The target is a molybdopterin oxidoreductase from Bacteroidota.

Target sequence: MHIGHYIELVHKGHQDLAEALRKVALHHVVEPDIVANCTMLATWSDQLVLDLQPFVDYYGEEKDREPDRMKSILFVKPRTGGMGLLRDLHDLWLMSNEAELCCLVLKMAAMGLGDEALLSACNTMEKQTKRQTAWLLTRIKSAAPQTLIAAE

Starting binder sequence: SMKLVMRLFGIVYILQQKGLTPEEAIEEAKRRLKEQGYSDEQIEEAVATFRRFAEENNGDPQEIFDKIVEEAQKQ

Co-folded model of the target and the binder:
């Protein structure tokens, strides 16, 4: 079964999102709402990673092989200014959307298997990921006019 | 403004994870917002809005978050 591959993709996706949210918070300390809210959203991804671990253990592929997904070093170097923040929010939004889509695919597979525990975890994850995406979009909307009109 | 309400929510959320009671977290958040230059009037309005959303949603932090985002999108 290939379901273990997608469970690992979603699990890794939320690990990466939590890391990225914390790096963005660290890089934009002059934006106190970014610091507070990105830290909060990162804790939600941390919990989803913990929630998925039993399913990674049960369905997961062999752990001694690295996944084919290339490790991203996104957010390692600080972006600066308003344009830097807008780009960081854009990348976070893309990451959260990818996680949301992978979760949907996994949810459909869980329904097909009749695995009620996995389906319940997918439903929780879908709701939480949609919340992350929604806030990121709202913050992009508020940042865009100031950044694209006023900033250099 | 809903941006301030969301910022207050984020501070309160993290402080409660560190073990503060809801009221302790709110008082510390108010102190931090005052240090950042918000007026007492702005802070009390944001706290009042946050408390109303909490009451309407039985204190559920996820539902309170959803309400704040919903209201922010109307503005």
């Amino acid at each position: 079964m290939h379901i273990g591959h997608y469970i690992e993709l979603v699990h890794k996706g939320h690990q990466d999102l939590a890391e990225a949210l914390r790096k963005v918070a660290l890089h934009h300390v002059v934006e106190p709402d970014i610091v507070a809210n990105c830290t909060m959203l990162a804790t939600w991804s941390d919990q989803l990673v913990l929630d998925l671990q039993p399913f990674v253990d049960y369905y997961g592929e062999e752990k001694d092989r690295e996944p084919d997904r290339m490790k991203s070093i996104l957010f390692v170097k600080p972006r600066t200014g308003g344009m830097g923040l807008l780009r960081d929010l854009h990348d976070l939004w893309l990451m959260s959307n990818e996680a949301e889509l992978c979760c949907l695919v996994l949810k459909m597979a869980a329904m097909g298997l009749g695995d009620e525990a996995l389906l319940s975890a997918c439903n929780t994850m879908e709701k939480q990921t949609k919340r992350q995406t929604a806030w990121l979009l709202t913050r992009i909307k508020s940042a865009a006019p100031q950044t694209l009109i006023a900033a250099e | 403004s809903m941006k301030l309400v969301m910022r207050l929510f984020g501070i309160v959320y993290i402080l409660q994870q560190k073990g503060l009671t809801p009221e302790e977290a709110i008082e510390e958040a108010k102190r931090r917002l005052k240090e950042q230059g918000y007026s007492d009037e702005q802070i009390e309005e944001a706290v009042a809005t946050f408390r109303r959303f909490a009451e309407e949603n039985n204190g559920d932090p996820q539902e309170i978050f959803d309400k704040i985002v919903e209201e922010a999108q109307k503005q």

All structures and binding outcomes here are computer predictions, not measurements.

## Variant 1: position 6

Problem: In the computational model, does tyrosine in place of Met6, on the binder's first helix, tighten or loosen the complex?

Solution: It loosens the modelled complex greatly. Met6 lies against the target's Asn37 and Trp135, whereas the tyrosine variant has no reliable placement on the target. A rigid ring may not fit where a slender, flexible methionine does. The starting design remains the incumbent, the best design so far.

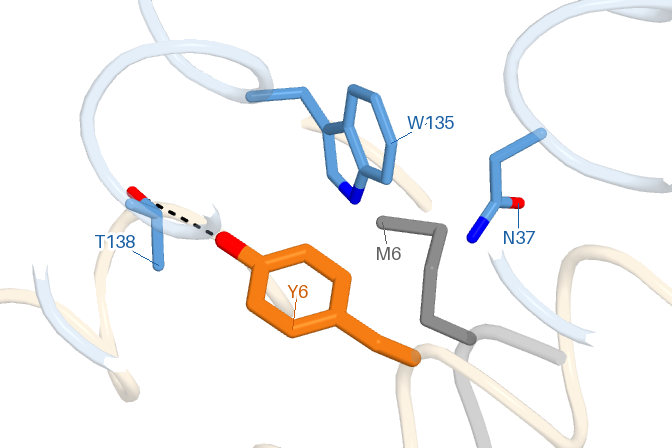
Tyrosine in place of Met6 near Asn37, Trp135 and Thr138, with the old side chain gray, the new one orange and the target's residues blue. These views use one predicted model apiece and draw its polar contacts as dashes; the discussion ignores those that don't recur across predictions.

## Variant 2: position 69

Problem: Does tyrosine in place of Val69, on the binder's fourth helix, favour binding or disfavour it?

Solution: The prediction disfavours it. Both side chains touch the target's Ala134, so the ring finds no new partner. Elsewhere, the binder's Gln62 settles against the target's Gln128, but its Arg7, Glu63 and Phe65 lose their links to the target's Pro32, Arg131 and Leu41, respectively. The added bulk may nudge the binder out of position. Val69 stays.

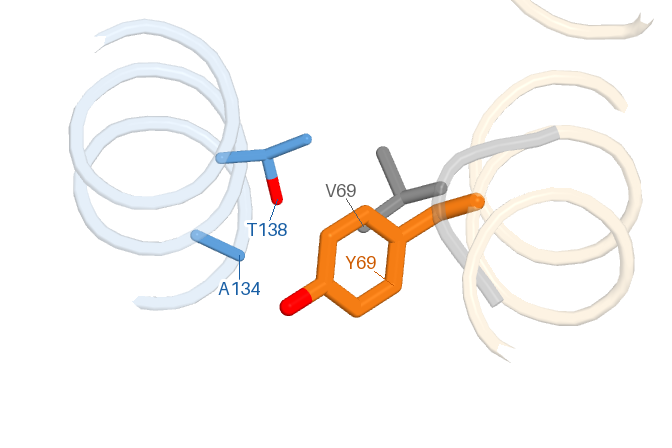
Tyrosine in place of Val69, with the target's Ala134 and Thr138.

## Variant 3: position 17

Problem: Does tryptophan in place of Gln17, on the binder's first helix, cost us anything in binding?

Solution: Yes, a great deal of predicted binding is lost. Gln17 only grazes the target's Thr43, and with tryptophan the model cannot settle on a bound arrangement. So light a contact hardly explains the loss, though there may be no room for a large ring. The incumbent stands.

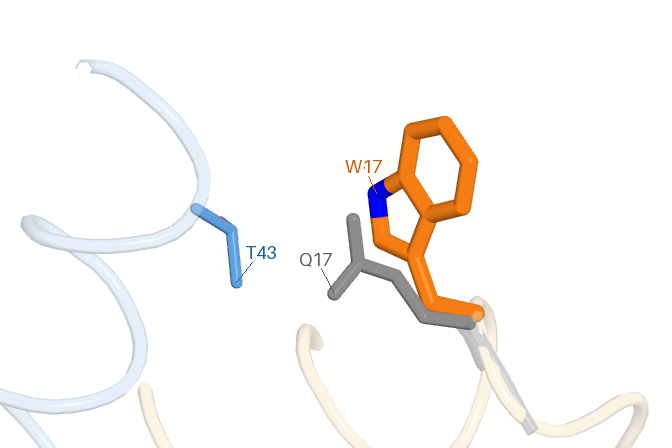
Tryptophan in place of Gln17 near the target's Thr43, with the variant laid onto the earlier design's pose.

## Variant 4: position 65

Problem: What's the binding verdict on tryptophan in place of Phe65, on the binder's fourth helix?

Solution: Unfavourable, with much weaker predicted binding. Phe65 nestles among the target's Met40, Leu41, Trp44, Arg131 and Trp135, a largely hydrophobic pocket. Tryptophan keeps Met40, Trp44 and Trp135 but loses Leu41 and Arg131. Its larger ring system probably cannot seat itself as fully, so Phe65 is kept.

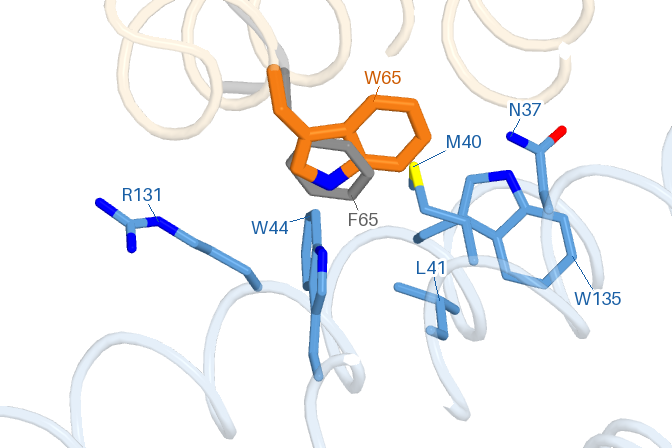
Tryptophan in place of Phe65, among the target's Asn37, Met40, Leu41, Trp44, Arg131 and Trp135.

## Variant 5: position 9

Problem: With tryptophan in place of Phe9, on its first helix, is the binder a weaker or stronger partner for the target?

Solution: Much weaker, the model suggests. Phe9 rests against the target's Met40, and tryptophan keeps that contact while also reaching Trp44. The contacts do not explain the loss, and they show that touching more of the target is no guarantee of improvement. Phe9 stays.

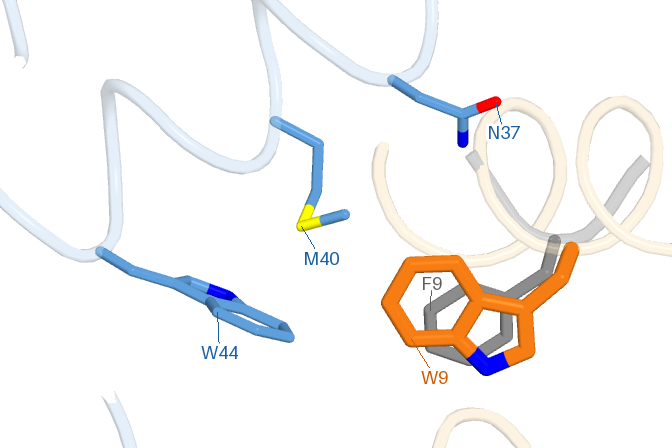
Tryptophan in place of Phe9, with the target's Asn37, Met40 and Trp44.

## Variant 6: position 66

Problem: Would you expect arginine in place of Asp66, on the binder's fourth helix, to destabilise the complex?

Solution: Yes, the complex is predicted to be severely destabilised. Asp66 sits against the target's Arg131 and forms a salt bridge with it, a pairing of opposite charges. The arginine variant cannot be placed with confidence, plausibly because attraction has turned to repulsion. The incumbent keeps its aspartate.

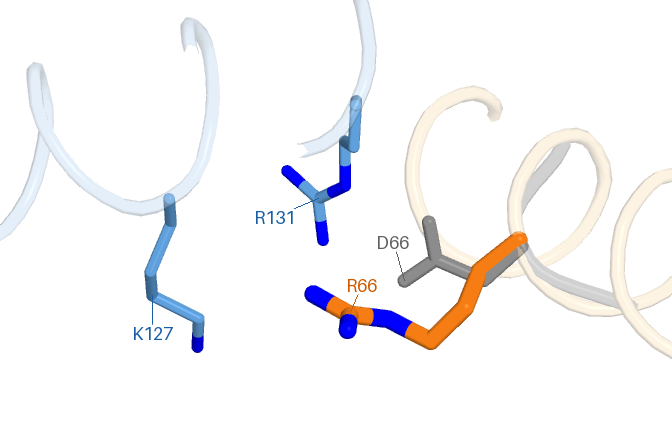
Arginine in place of Asp66 near the target's Lys127 and Arg131, with the variant laid onto the earlier design's pose.

## Variant 7: position 65

Problem: In the computational model, does aspartate in place of the binder's Phe65 tighten or loosen the complex?

Solution: It loosens the modelled complex greatly, leaving no dependable bound arrangement. Although the target's Arg131 is nearby, Phe65's other neighbours are the nonpolar Met40, Leu41, Trp44 and Trp135. A short, charged side chain would leave that pocket unfilled and be costly to pull out of water. The replacement is dropped.

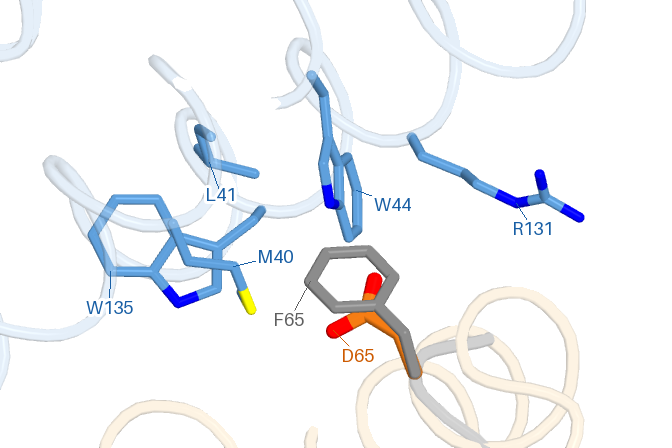
Aspartate in place of Phe65 near the target's Met40, Leu41, Trp44, Arg131 and Trp135, with the variant laid onto the earlier design's pose.

## Variant 8: position 62

Problem: Does tryptophan in place of Gln62, on the binder's fourth helix, favour binding or disfavour it?

Solution: The prediction strongly disfavours it. Gln62 leans on the target's Trp44 and Arg131 and hydrogen bonds to Gln128 and Arg131. With tryptophan, the model finds no trustworthy position for the binder. The broad, fused rings may be the wrong shape for this space. The incumbent is unchanged.

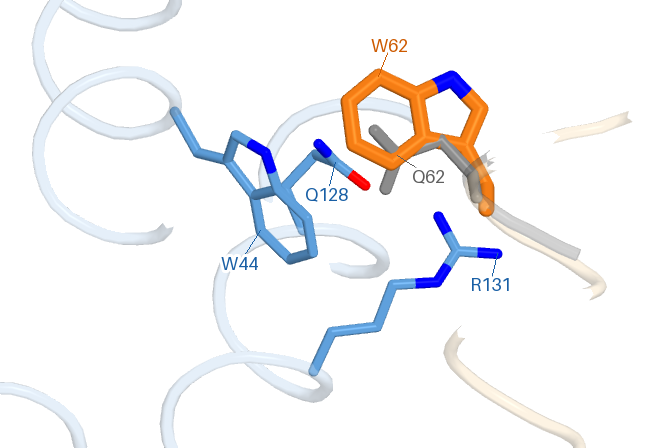
Tryptophan in place of Gln62, with the target's Trp44, Gln128 and Arg131.

## Variant 9: position 62

Problem: Does tyrosine in place of the binder's Gln62 cost us anything in binding?

Solution: No, it gains predicted binding. Glutamine's hydrogen bonds disappear, but the tyrosine lies against the target's Trp44, Gln128 and Arg131. Aromatic rings pair well with both tryptophan and arginine, and this narrower one presumably fits where tryptophan does not, repaying the lost bonds. The Tyr62 variant becomes the incumbent.

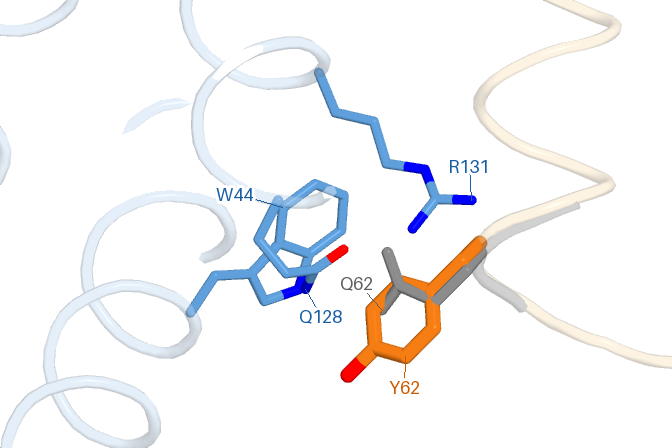
Tyrosine in place of Gln62, with the target's Trp44, Gln128 and Arg131.

## Variant 10: position 65

Problem: What's the binding verdict on valine in place of the binder's Phe65?

Solution: Unfavourable, with far weaker computed binding than the incumbent's. Where phenylalanine spans the target's pocket from Met40 and Trp44 to Trp135, valine yields no convincing complex. It is hydrophobic but probably too short, which suggests that the pocket needs filling as well as nonpolar character. Phe65 remains.

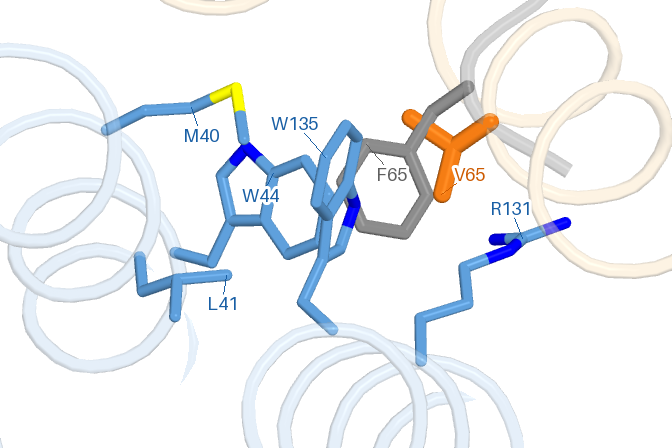
Valine in place of Phe65, with the target's Met40, Leu41, Trp44, Arg131 and Trp135.

## Variant 11: position 73

Problem: With glutamate in place of Gln73, near the end of its fourth helix, is the binder a weaker or stronger partner?

Solution: Apparently neither, according to the model. Gln73 just brushes the target's Thr138, while glutamate hydrogen bonds to it and forms a salt bridge with the target's Lys141. At the edge of the interface, water may compete well enough to cancel the benefit. The replacement is not carried forward.

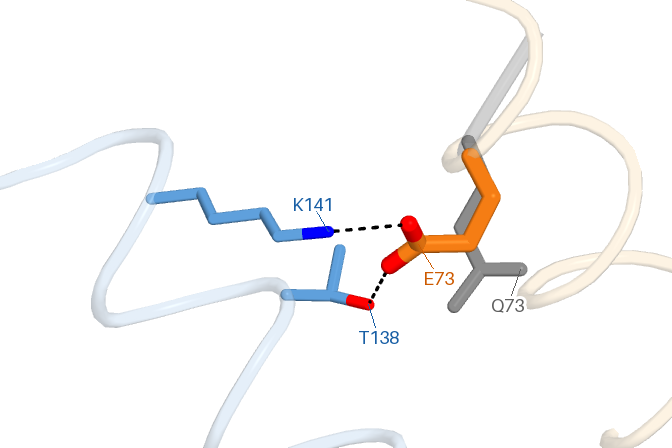
Glutamate in place of Gln73, with the target's Thr138 and Lys141.

## Variant 12: position 65

Problem: Would you expect tyrosine in place of the binder's Phe65 to destabilise the complex?

Solution: Yes, the modelled complex is destabilised. Tyrosine keeps the target's Met40, Leu41, Trp44 and Arg131 and adds a hydrogen bond to the backbone of Arg131, but it loses Trp135. Accommodating the hydroxyl may shift the ring, at a price the new bond does not cover. The incumbent retains Phe65.

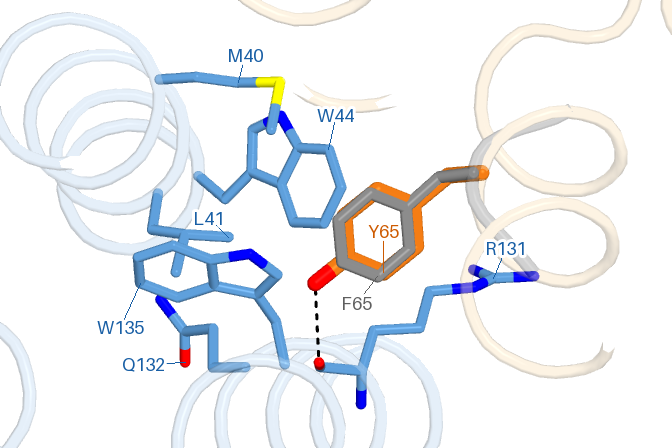
Tyrosine in place of Phe65, among the target's Met40, Leu41, Trp44, Arg131, Gln132 and Trp135.

## Variant 13: position 63

Problem: In the computational model, does leucine in place of Glu63, on the binder's fourth helix, tighten or loosen the complex?

Solution: Neither; the modelled complex is about as tight as before. Glu63 forms a salt bridge with the target's Arg131, which leucine scarcely reaches. That bridge seems dispensable, perhaps because the binder's Asp66 already pairs with the same arginine. With nothing gained, Glu63 stays.

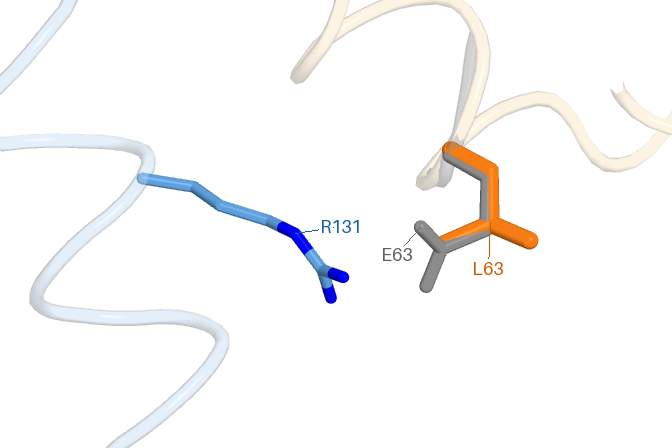
Leucine in place of Glu63, with the target's Arg131.

## Variant 14: position 66

Problem: Does glutamate in place of the binder's Asp66 favour binding or disfavour it?

Solution: The prediction disfavours it. Glutamate preserves the salt bridge with the target's Arg131 but no longer lies snugly against that residue. The binder's Val69 gains contact with the target's Trp135, and its Gln73 a hydrogen bond to the target's Thr138, without making up the difference. Length seems to matter here along with charge, and Asp66 is kept.

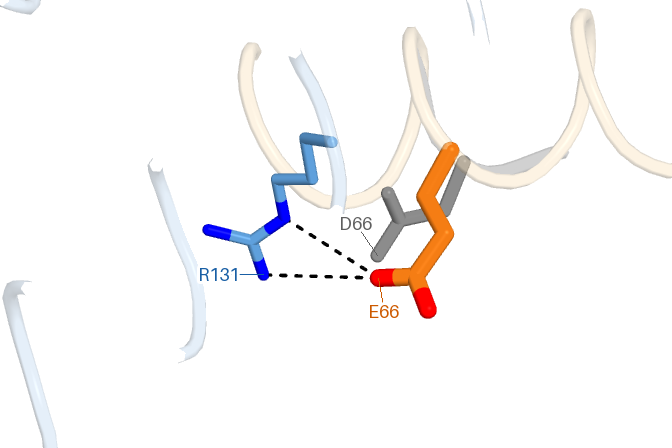
Glutamate in place of Asp66, with the target's Arg131.

## Variant 15: position 7

Problem: Does glutamate in place of Arg7, on the binder's first helix, cost us anything in binding?

Solution: No, predicted binding improves greatly. In the incumbent, Arg7 touches the target's Pro32 and Asp33 and forms a salt bridge with Asp33. Glutamate still touches both and gives up the bridge, but the binder's Lys3 now lies against Asp33 and pairs with it. The binder's Val69 also reaches the target's Trp135.

An acid beside Asp33 looks unpromising in isolation, so the gain may come from this rearrangement. Glu7 might steady Lys3, one helical turn away, and ease the crowding of positive charge near the target's Arg139. This variant, carrying Glu7 and Tyr62, becomes the incumbent.

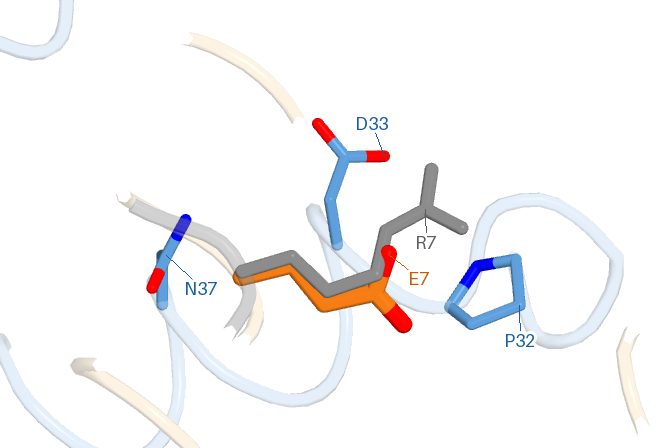
Glutamate in place of Arg7, with the target's Pro32, Asp33 and Asn37.

## Variant 16: position 11

Problem: What's the binding verdict on serine in place of Ile11, on the binder's first helix?

Solution: Indifferent, with no real change predicted. Isoleucine and serine each make only glancing contact with the target's Ala36, so there is probably little hydrophobic contact to lose. The incumbent keeps Ile11.

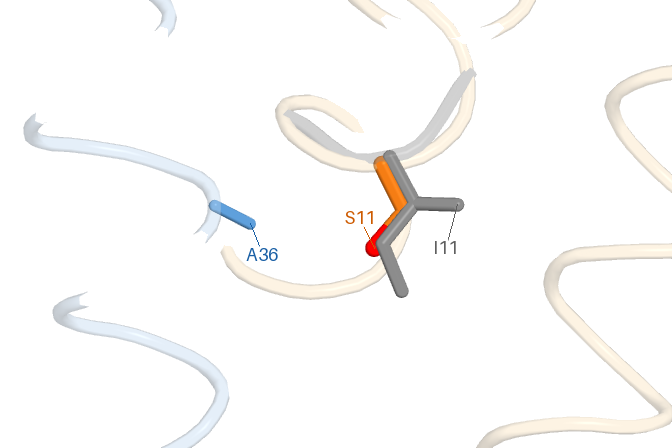
Serine in place of Ile11, with the target's Ala36.

## Variant 17: position 63

Problem: With arginine in place of Glu63, is the binder a weaker or stronger partner for the target?

Solution: Neither, it appears from the model. The salt bridge with the target's Arg131 goes, and the new arginine makes no lasting contact with the target. It can presumably turn away into water, avoiding repulsion. As with leucine, the lost bridge seems to matter little, and the incumbent stands.

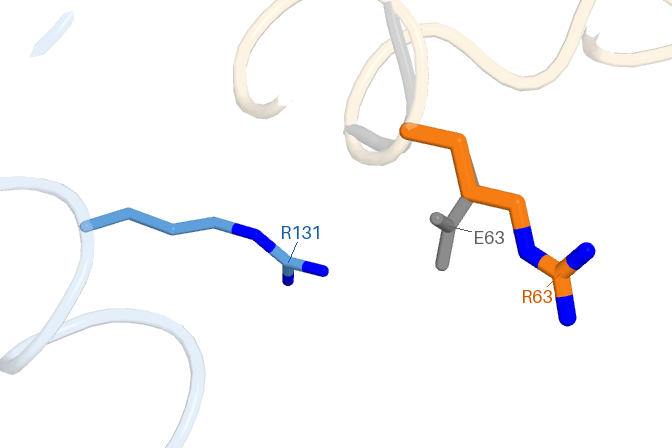
Arginine in place of Glu63, with the target's Arg131.

## Variant 18: position 13

Problem: Would you expect methionine in place of Tyr13, on the binder's first helix, to destabilise the complex?

Solution: No, predicted stability stays about the same. Tyr13 touches the target's Met40 and Trp44 and hydrogen bonds to Trp44, whereas methionine keeps only Met40. Meanwhile, the binder's Met6 gains contact with the target's Asn37, and its Gln17 hydrogen bonds to the target's Thr43, which may offset the loss. Tyr13 is retained.

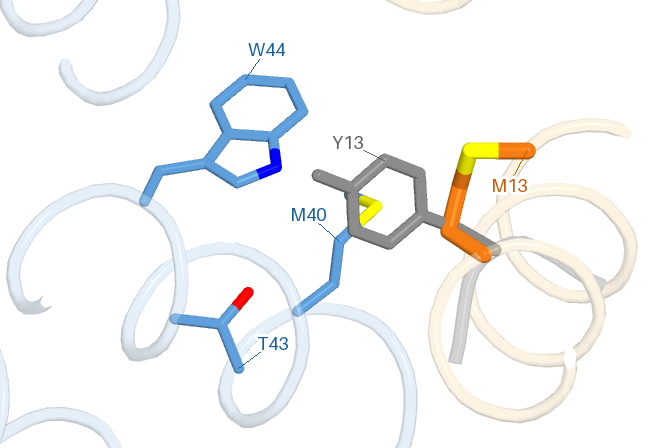
Methionine in place of Tyr13, with the target's Met40, Thr43 and Trp44.

## The resulting design

The best design overall has tyrosine in place of Gln62 and glutamate in place of Arg7. Its interface is modelled with confidence, and its predicted binding is far better than the starting design's.

Final binder sequence: SMKLVMELFGIVYILQQKGLTPEEAIEEAKRRLKEQGYSDEQIEEAVATFRRFAEENNGDPYEIFDKIVEEAQKQ

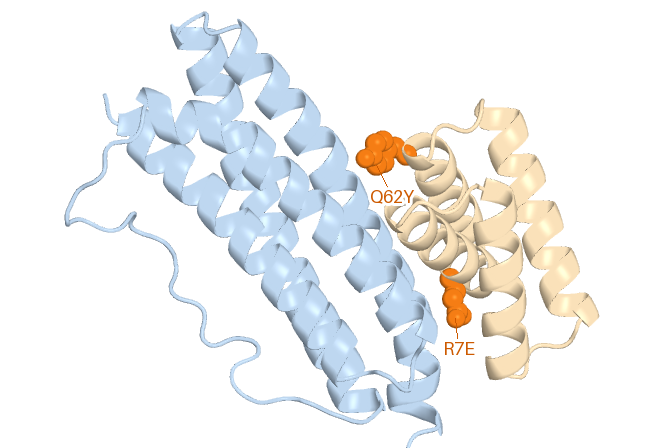
The whole final complex, with the target pale blue, the binder pale orange and the side chains that differ from the start as orange spheres.

## What this target wants

The predictions favour a binder whose first and fourth helices cover the hydrophobic patch around the target's Met40, Trp44 and Trp135. Binder position 65 is the apparent anchor, where phenylalanine beats the larger, smaller and more polar alternatives tried. Position 62 prefers tyrosine, lying against the target's Trp44, Gln128 and Arg131. The binder's Met6, Phe9, Ile14 and Val69 extend the nonpolar contact, though Ile14 is untested.

For charge, the predictions favour a short acid at position 66, close against the target's Arg131, and glutamate at position 7, with the binder's Lys3 pairing with the target's Asp33. Positions 11, 13, 63 and 73 tolerate the replacements tried, so not every salt bridge or hydrogen bond appears to count.

The model's main warnings are against added bulk, namely tyrosine at binder positions 6 and 69 and tryptophan at 9, 17, 62 and 65. It also disfavours a positive charge at 66, and a small or charged side chain at 65.